# Mutating a minibinder against a bacterial uracil-DNA glycosylase-like protein

The target was a bacterial uracil-DNA glycosylase-like domain-containing protein.

Target sequence: MSARNTKPDQWLTLPDHLREGLDLLFVGLNPSQYSAEVGHYFANPRNRFWAAFNLSGLVARTVTAEEDATLLDDGIGFTDVAKRPTPMGSGLRAADFRQWAPALKEKILRFAPRLVCFHGLMAYKAYLQHGEGVKENPQLGLQERTIGVSKVYVVPNPSPANAKYSLSDLAEWYGRLKEAAQR

Starting binder: MVDDEELELLVDYWEDFGGQEESIRAIARENLEDLAEETGYVFTREDLDELVAELRRRAEEADDDDDD

Backbone model:
Amino acid sequence: MSARNTKPDQWLTLPDHLREGLDLLFVGLNPSQYSAEVGHYFANPRNRFWAAFNLSGLVARTVTAEEDATLLDDGIGFTDVAKRPTPMGSGLRAADFRQWAPALKEKILRFAPRLVCFHGLMAYKAYLQHGEGVKENPQLGLQERTIGVSKVYVVPNPSPANAKYSLSDLAEWYGRLKEAAQR
Amino acid sequence: MVDDEELELLVDYWEDFGGQEESIRAIARENLEDLAEETGYVFTREDLDELVAELRRRAEEADDDDDD
């Protein structure tokens, strides 16, 4: 009699918020364990994403983490490069990106958002290496490279540990995304 | 022994999170703790100290490359 694990073989993770017709797709490195357990993007209160998002004016209302899926009605979606949750992103290994980055490329090609915005350079570098087979040292901002028809933007990682950028800096970076998506 | 590819990912992570010297040990510890959770690997203090030393060395090399 073989032992059967009553828990799923996979970790709980965040579902993608994807559909056709998105103007903007945010791509994180991976879900934090806390966010995956709660079921909402950037749900950890210490993460500055929602505060910066709301200060940026991308949408005309204040949005909480619990309302993340409602942004699909505003043309804004969410996914990650790797879907394995960790307490910190430093737990990710090359094998995680080899497993998940090709699937991310397929999703972006299928749904063709106008702009794909990666949270931080690590997320984008890992995607390039493991989803495209390209090793580059990109800079923040609008990228020359596209993913299919989708333009690519890289913003600073919103983690509070990223002392290089203030909340207002992040909000300024996010505020430019609406115009970048239209171009 | 830590693979070059894995060290490069940790340096990229460290840079994304401000590149502060005091964070290196926490980043290394979390990496080894995740490995232990996933595989049952048991790491020693020496393993952690070694990973920290490698990350510091790589961080110095990354700074030198940026000066070009």

Every structure and every verdict on binding here came from computation, not measurement.

1. E5Y, D16L and E38K: a far worse binder, by prediction, than the parent (the best design so far, here the starting one). In the parent, binder Glu5 and Glu38 formed salt bridges with target Arg98 and Arg84, while Asp16 hydrogen-bonded to the target backbone at Leu121 and Met122. None of the replacements kept the negative charge, and leucine's side chain cannot hydrogen-bond. The variant could not be placed reliably on the target.

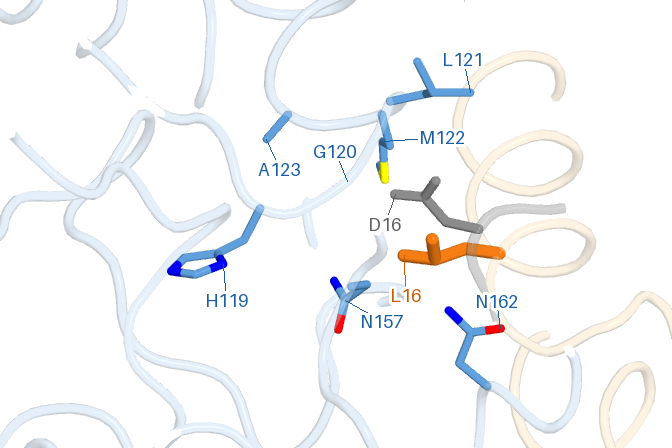
D16L laid onto the parent's pose near target Leu121 and Met122, with the old side chain gray, the new one orange and target residues blue. These views use one predicted model apiece and draw its polar contacts as dashes; a bond that most other predictions lack is treated as absent in the text.

2. Against the target, E6L, D12M and E30D made for a worse predicted binder. Binder Leu6 lost the glutamate's hold on target Arg93 and the Ala94 backbone. Met12 lay against target Met122, Lys125 and Ala126 but gave up the salt bridge to Lys125. Asp30 left target Met88 for Gly91 and Arg93, and the binder shifted, drawing its Leu10 and Tyr13 off Ser90. The new contacts apparently did not repay the losses.

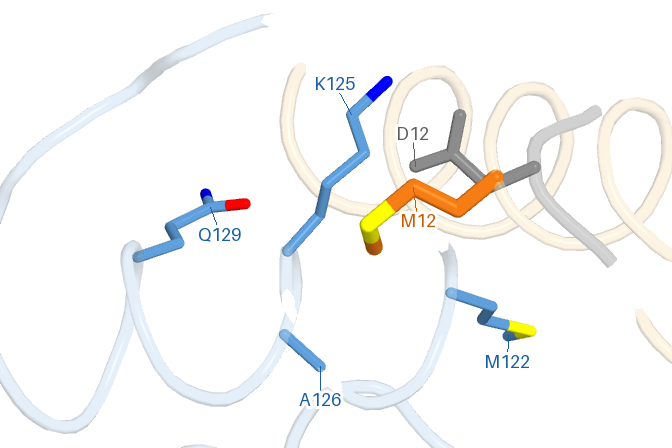
D12M beside target Met122, Lys125 and Ala126.

3. Y13H, D16F and L35E made predicted binding much weaker. Binder Tyr13, in the first helix, had rested against target Leu29, Met88, Gly89, Ser90 and Met122, a surface that the smaller histidine might cover poorly. Phenylalanine could not reproduce Asp16's side-chain hydrogen bonds, while Leu35 had only grazed target Arg93. No dependable model of the complex emerged.

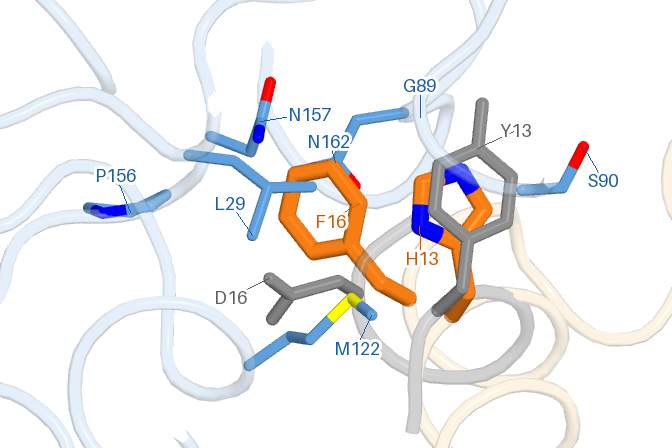
D16F and Y13H laid onto the parent's pose near target Leu29, Ser90, Met122 and Asn157.

4. Introducing E6W, L9W and L35I was predicted to lower binding sharply. Binder Leu9 had nestled among target Arg93, Ala94, Phe97 and Met122. Tryptophan may have been too bulky there, and at position 6 it removed the carboxylate that bonded to the target backbone. With the variant's placement uncertain, neither explanation could be checked.

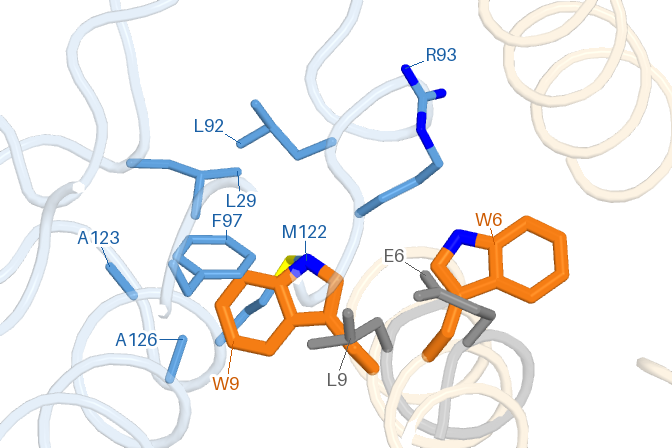
L9W and E6W laid onto the parent's pose near target Arg93, Phe97 and Met122.

5. When E6M, Y13I and E30V were made, computed binding went far down, and no convincing complex was found. Methionine was a poor substitute for binder Glu6 as a hydrogen-bond acceptor. The short, branched isoleucine and valine might also have fallen short of the target surface around Met88 that Tyr13 and Glu30 had reached.

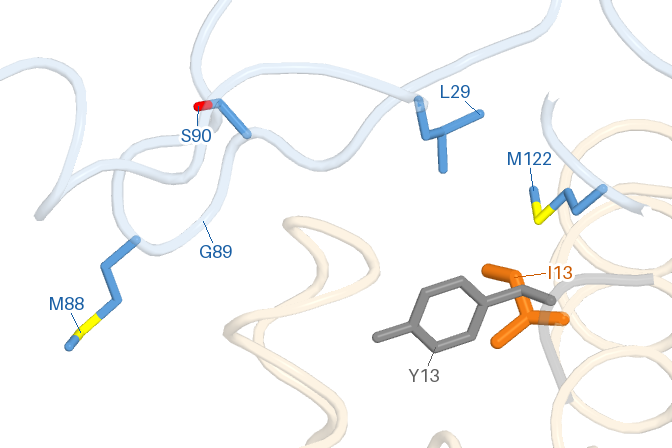
Y13I with target Leu29, Met88, Gly89, Ser90 and Met122.

6. E8A, L10R and L35K: a much worse binder in the prediction, with no settled position on the target. Alanine could not keep binder Glu8's salt bridge to target Lys135, and arginine put a charge where Leu10 had leaned on target Ser90. All three mutations made the binder more positive, plausibly a handicap against a site rich in arginine and lysine.

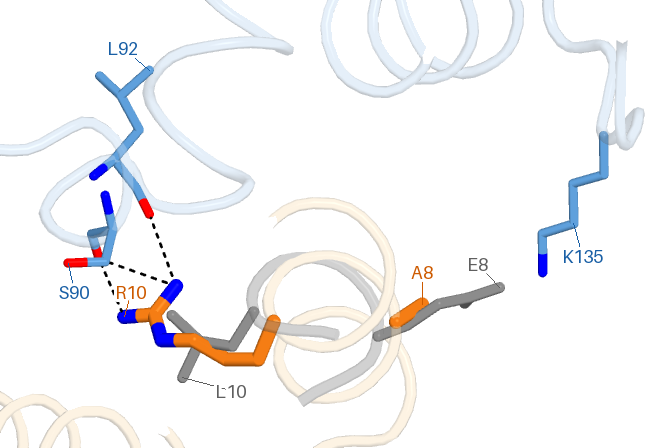
L10R and E8A with target Ser90, Leu92 and Lys135.

7. Against the target, Y13R, F17L and Q20M made for an essentially unchanged binder in the prediction. Binder Arg13 still lay along target Gly89, Ser90 and Met122, suggesting that a long side chain could partly stand in for the ring. Leu17 touched target Ala161 and Asn162, where phenylalanine had touched Asn157, Ser159 and Ala161, and binder Asp16 gained a hydrogen bond to Asn157. Loop position 20 contributed little with either residue. The parent was kept.

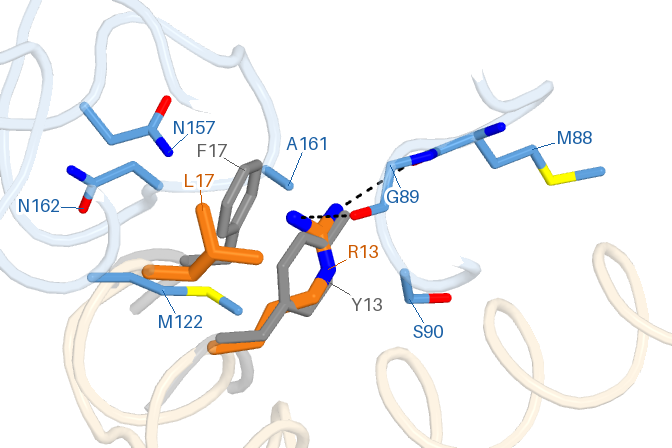
Y13R and F17L with target Gly89, Ser90, Met122, Ala161 and Asn162.

8. E6T, Y13N and I27H made modelled binding far weaker. Threonine and asparagine were probably too short to match the reach of binder Glu6 and Tyr13, and histidine put a polar ring where Ile27, in the second helix, had met target Ser90. The binding geometry was too uncertain to show which mattered.

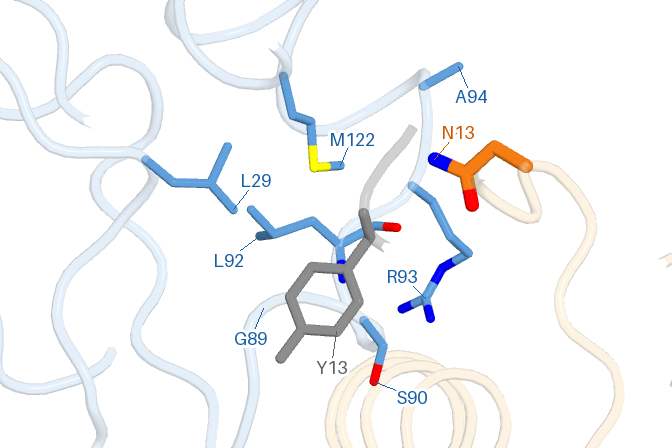
Y13N laid onto the parent's pose near target Leu29, Gly89, Ser90 and Met122.

9. Introducing E8D, F17R and E30N left predicted binding about as it was. Binder Asp8 kept the salt bridge to target Lys135, Asn30 stayed against Met88, and Arg17 retained contact with Ser159 and Ala161. Binder Asp16 again picked up a hydrogen bond to target Asn157. Position 17 thus did not seem to need an aromatic ring, but nothing was carried forward.

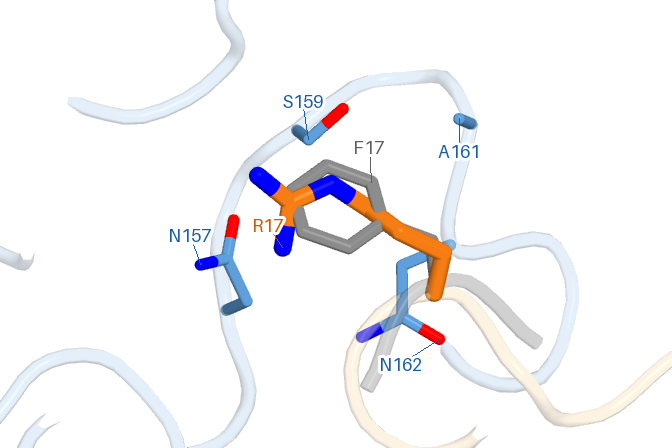
F17R with target Asn157, Ser159, Ala161 and Asn162.

10. With E6Q, L9V and N31R in the binder, expected binding went steeply down. Glutamine removed the charge that binder Glu6 had held near target Arg93, and valine may have underfilled Leu9's place beside Phe97 and Met122. Arginine replaced Asn31, which had hydrogen-bonded to the target's Ser90 backbone. No trustworthy arrangement was obtained.

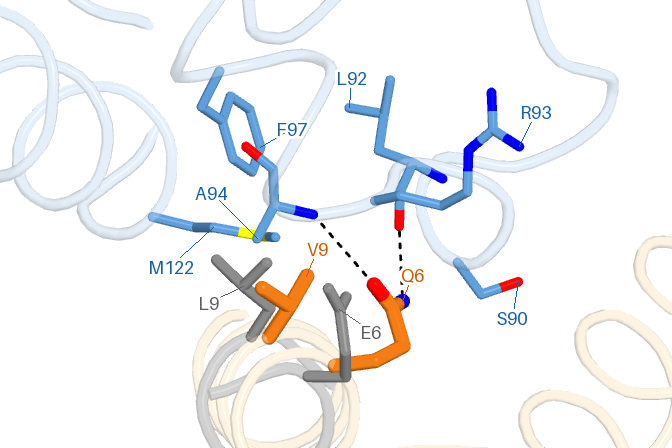
L9V and E6Q with target Arg93, Ala94, Phe97 and Met122.

11. F17L, N31A and E38R: a better predicted binder, and the new parent. Binder Leu17 settled against target Ala161 and Asn162, while Asp16 gained a hydrogen bond to Asn157 and Tyr13 one to the Gly89 backbone. Yet Ala31 gave up the bond to target Ser90, Arg38 sat near the like-charged Arg93, and binder positions 34 and 38 lost their salt bridges. The contacts did not fully explain the gain, and F17L, also present in the neutral round 7, could not be credited alone.

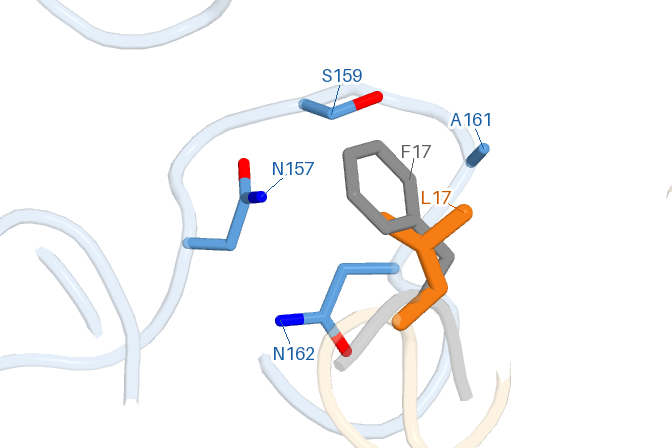
F17L with target Asn157, Ser159, Ala161 and Asn162.

12. Against the target, E8D, L17N and D66E made for a worse binder than the new parent, by prediction. Binder Asp8 kept its bridge to target Lys135. Asn17 hydrogen-bonded to target Ser159 but left Asn162, and Glu66, in the third helix, touched Asn137 without the aspartate's hydrogen bond. Binder Leu9 also lost target Met122 and Tyr13 its bond to Gly89, so a looser first helix may have been responsible.

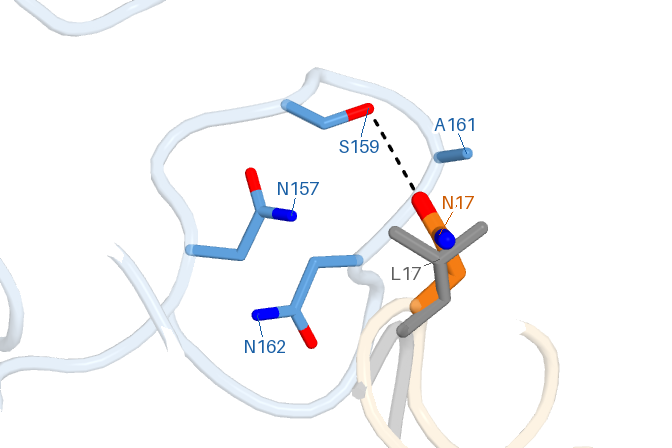
L17N with target Asn157, Ser159, Ala161 and Asn162.

13. Y13L, L17M and E21L made computed binding weaker. Binder Leu13 still met target Ser90 and Met122 but, lacking a hydroxyl, lost the hydrogen bond to the Gly89 backbone. Met17 kept leucine's partners and added target Ser159, while position 21 made no lasting contact before or after. The change at position 13 was the likeliest cause, though it was not isolated.

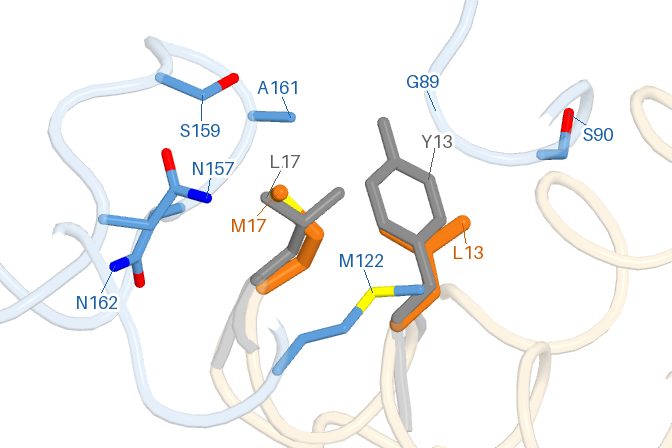
L17M and Y13L with target Gly89, Ser90, Met122, Ser159 and Ala161.

14. Introducing E6I, L9K and G18P lowered predicted binding greatly and left the binder's position unresolved. Isoleucine could not form binder Glu6's hydrogen bond, and lysine brought a charge into Leu9's largely nonpolar seat, next to target Arg93. Proline may also have strained the binder loop, where Gly18 had only brushed target Asn162 and Lys164.

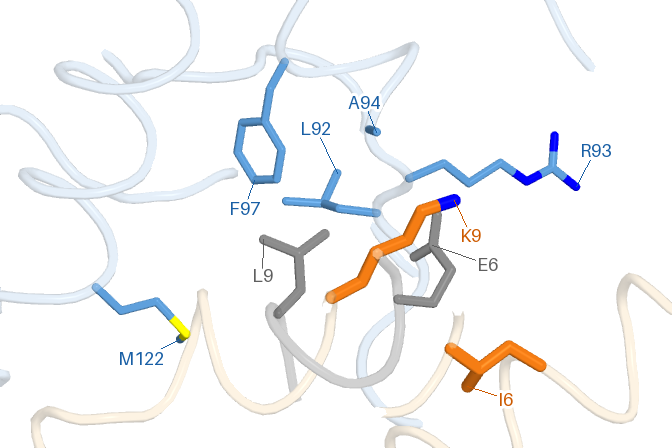
L9K and E6I with target Arg93, Ala94, Phe97 and Met122.

15. When Y13T, D16H and E30Y were made, modelled binding went down a long way, with no credible fit to the target. Threonine was probably too short to bond to target Gly89 as binder Tyr13 had. Histidine replaced the Asp16 carboxylate that engaged target Leu121, Met122 and Asn157, and tyrosine added bulk where Glu30 had touched Met88 and hydrogen-bonded to Ser90.

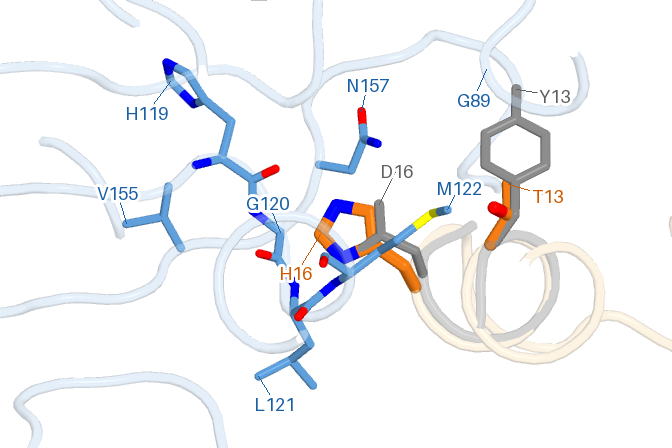
D16H and Y13T laid onto the parent's pose near target Gly89, Leu121, Met122 and Asn157.

16. D16Y, I27L and A31V: a far worse binder by computation, and one that could not be positioned with confidence. Binder Ile27 and Ala31 had made only glancing contact with target Ser90, and their replacements were chemically modest. Suspicion therefore fell on Asp16, since target Leu121 and Met122 lie at the start of a helix, where free backbone NH groups typically favor a carboxylate.

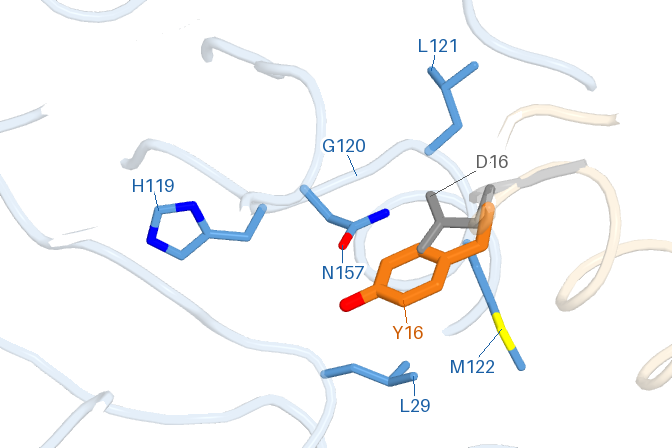
D16Y with target Gly120, Leu121, Met122 and Asn157.

17. Against the target, E6D, D16E and D34E made for a far better predicted binder, which became the parent. Every mutation kept the acid and altered only its reach. Binder Asp6 still engaged target Arg93 and the Ala94 backbone, and Glu16 preserved the hydrogen bonds to Leu121, Met122 and Asn157. Glu34 extended beyond target Gly91 to Arg4, Thr6 and Arg93. Binder Tyr13 regained target Leu29, and the backbones of Glu15 and Leu17 bonded to target Lys164 and Ala163. The broader interface probably underlay the gain, but no single mutation could claim it.

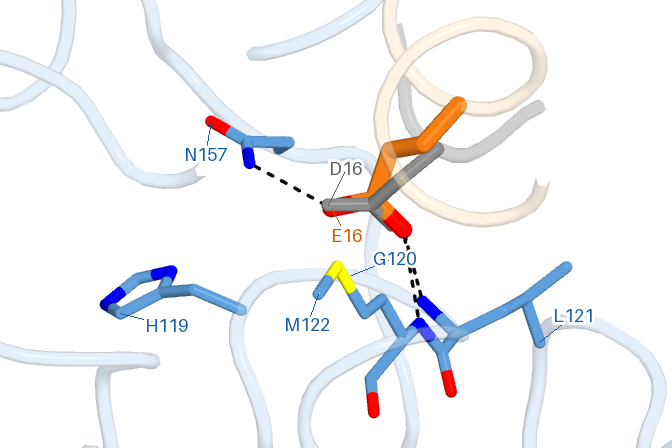
D16E with target Gly120, Leu121, Met122 and Asn157.

18. E16Y, E34S and E37L made predicted binding much weaker. Binder Tyr16 lay against target Leu29, Gly120, Met122 and Asn157 but lost the hydrogen bonds to the Leu121 and Met122 backbone. Ser34 scarcely reached target Gly91. Leu37 made no stable contact, whereas Glu37 had hydrogen-bonded along the target's N-terminal stretch from Ser2 to Thr6. Nonpolar contact apparently could not replace these polar networks.

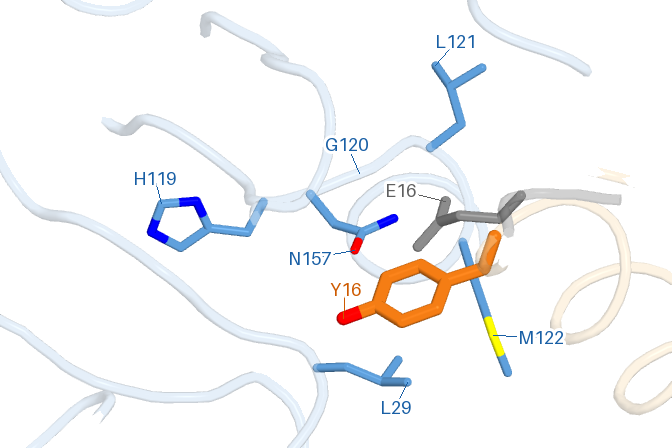
E16Y with target Leu29, Gly120, Leu121, Met122 and Asn157.

The best design overall was that of round 17, predicted to bind far better than the starting binder. It carried F17L, N31A and E38R together with E6D, D16E and D34E.

Final binder: MVDDEDLELLVDYWEELGGQEESIRAIAREALEELAERTGYVFTREDLDELVAELRRRAEEADDDDDD

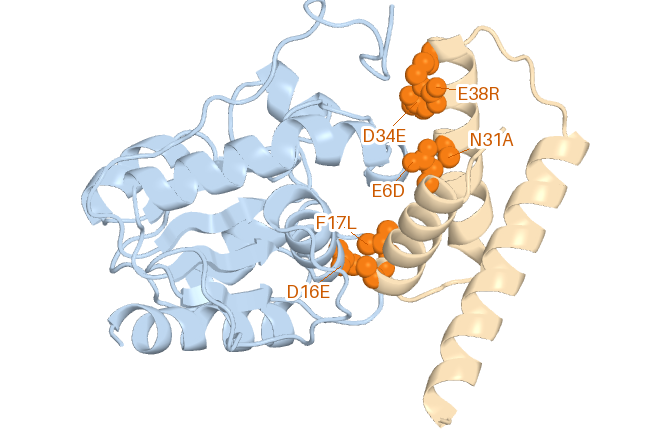
The whole final complex, with the target pale blue, the binder pale orange and side chains that differ from the start as orange spheres.

The predictions favored a binder that met this positively charged site with well-placed acids around a small hydrophobic patch, although mutations always came in groups and individual roles remained inferences. On the first helix, they favored a carboxylate at position 16 for the target's Leu121–Met122 backbone and Asn157, and another at position 6 for Arg93 and Ala94. Binder Glu5, Glu8 and Asp12 paired with target Arg98, Lys135 and Lys125.

Among these acids, the preferred residues were Leu9 against target Phe97 and Met122, and Tyr13 against Leu29 and the Gly89 backbone. Arginine was tolerated at position 13, and position 17 accepted leucine, phenylalanine or arginine. On the second helix, the best model set glutamates at 30, 33, 34 and 37 against the target's N-terminal segment around Arg4.

The changes to avoid, by these predictions, were nonacidic residues at binder positions 6 and 16, shorter side chains at 13, bulkier, smaller or charged replacements for Leu9, and joint removal of the acids at 16, 34 and 37.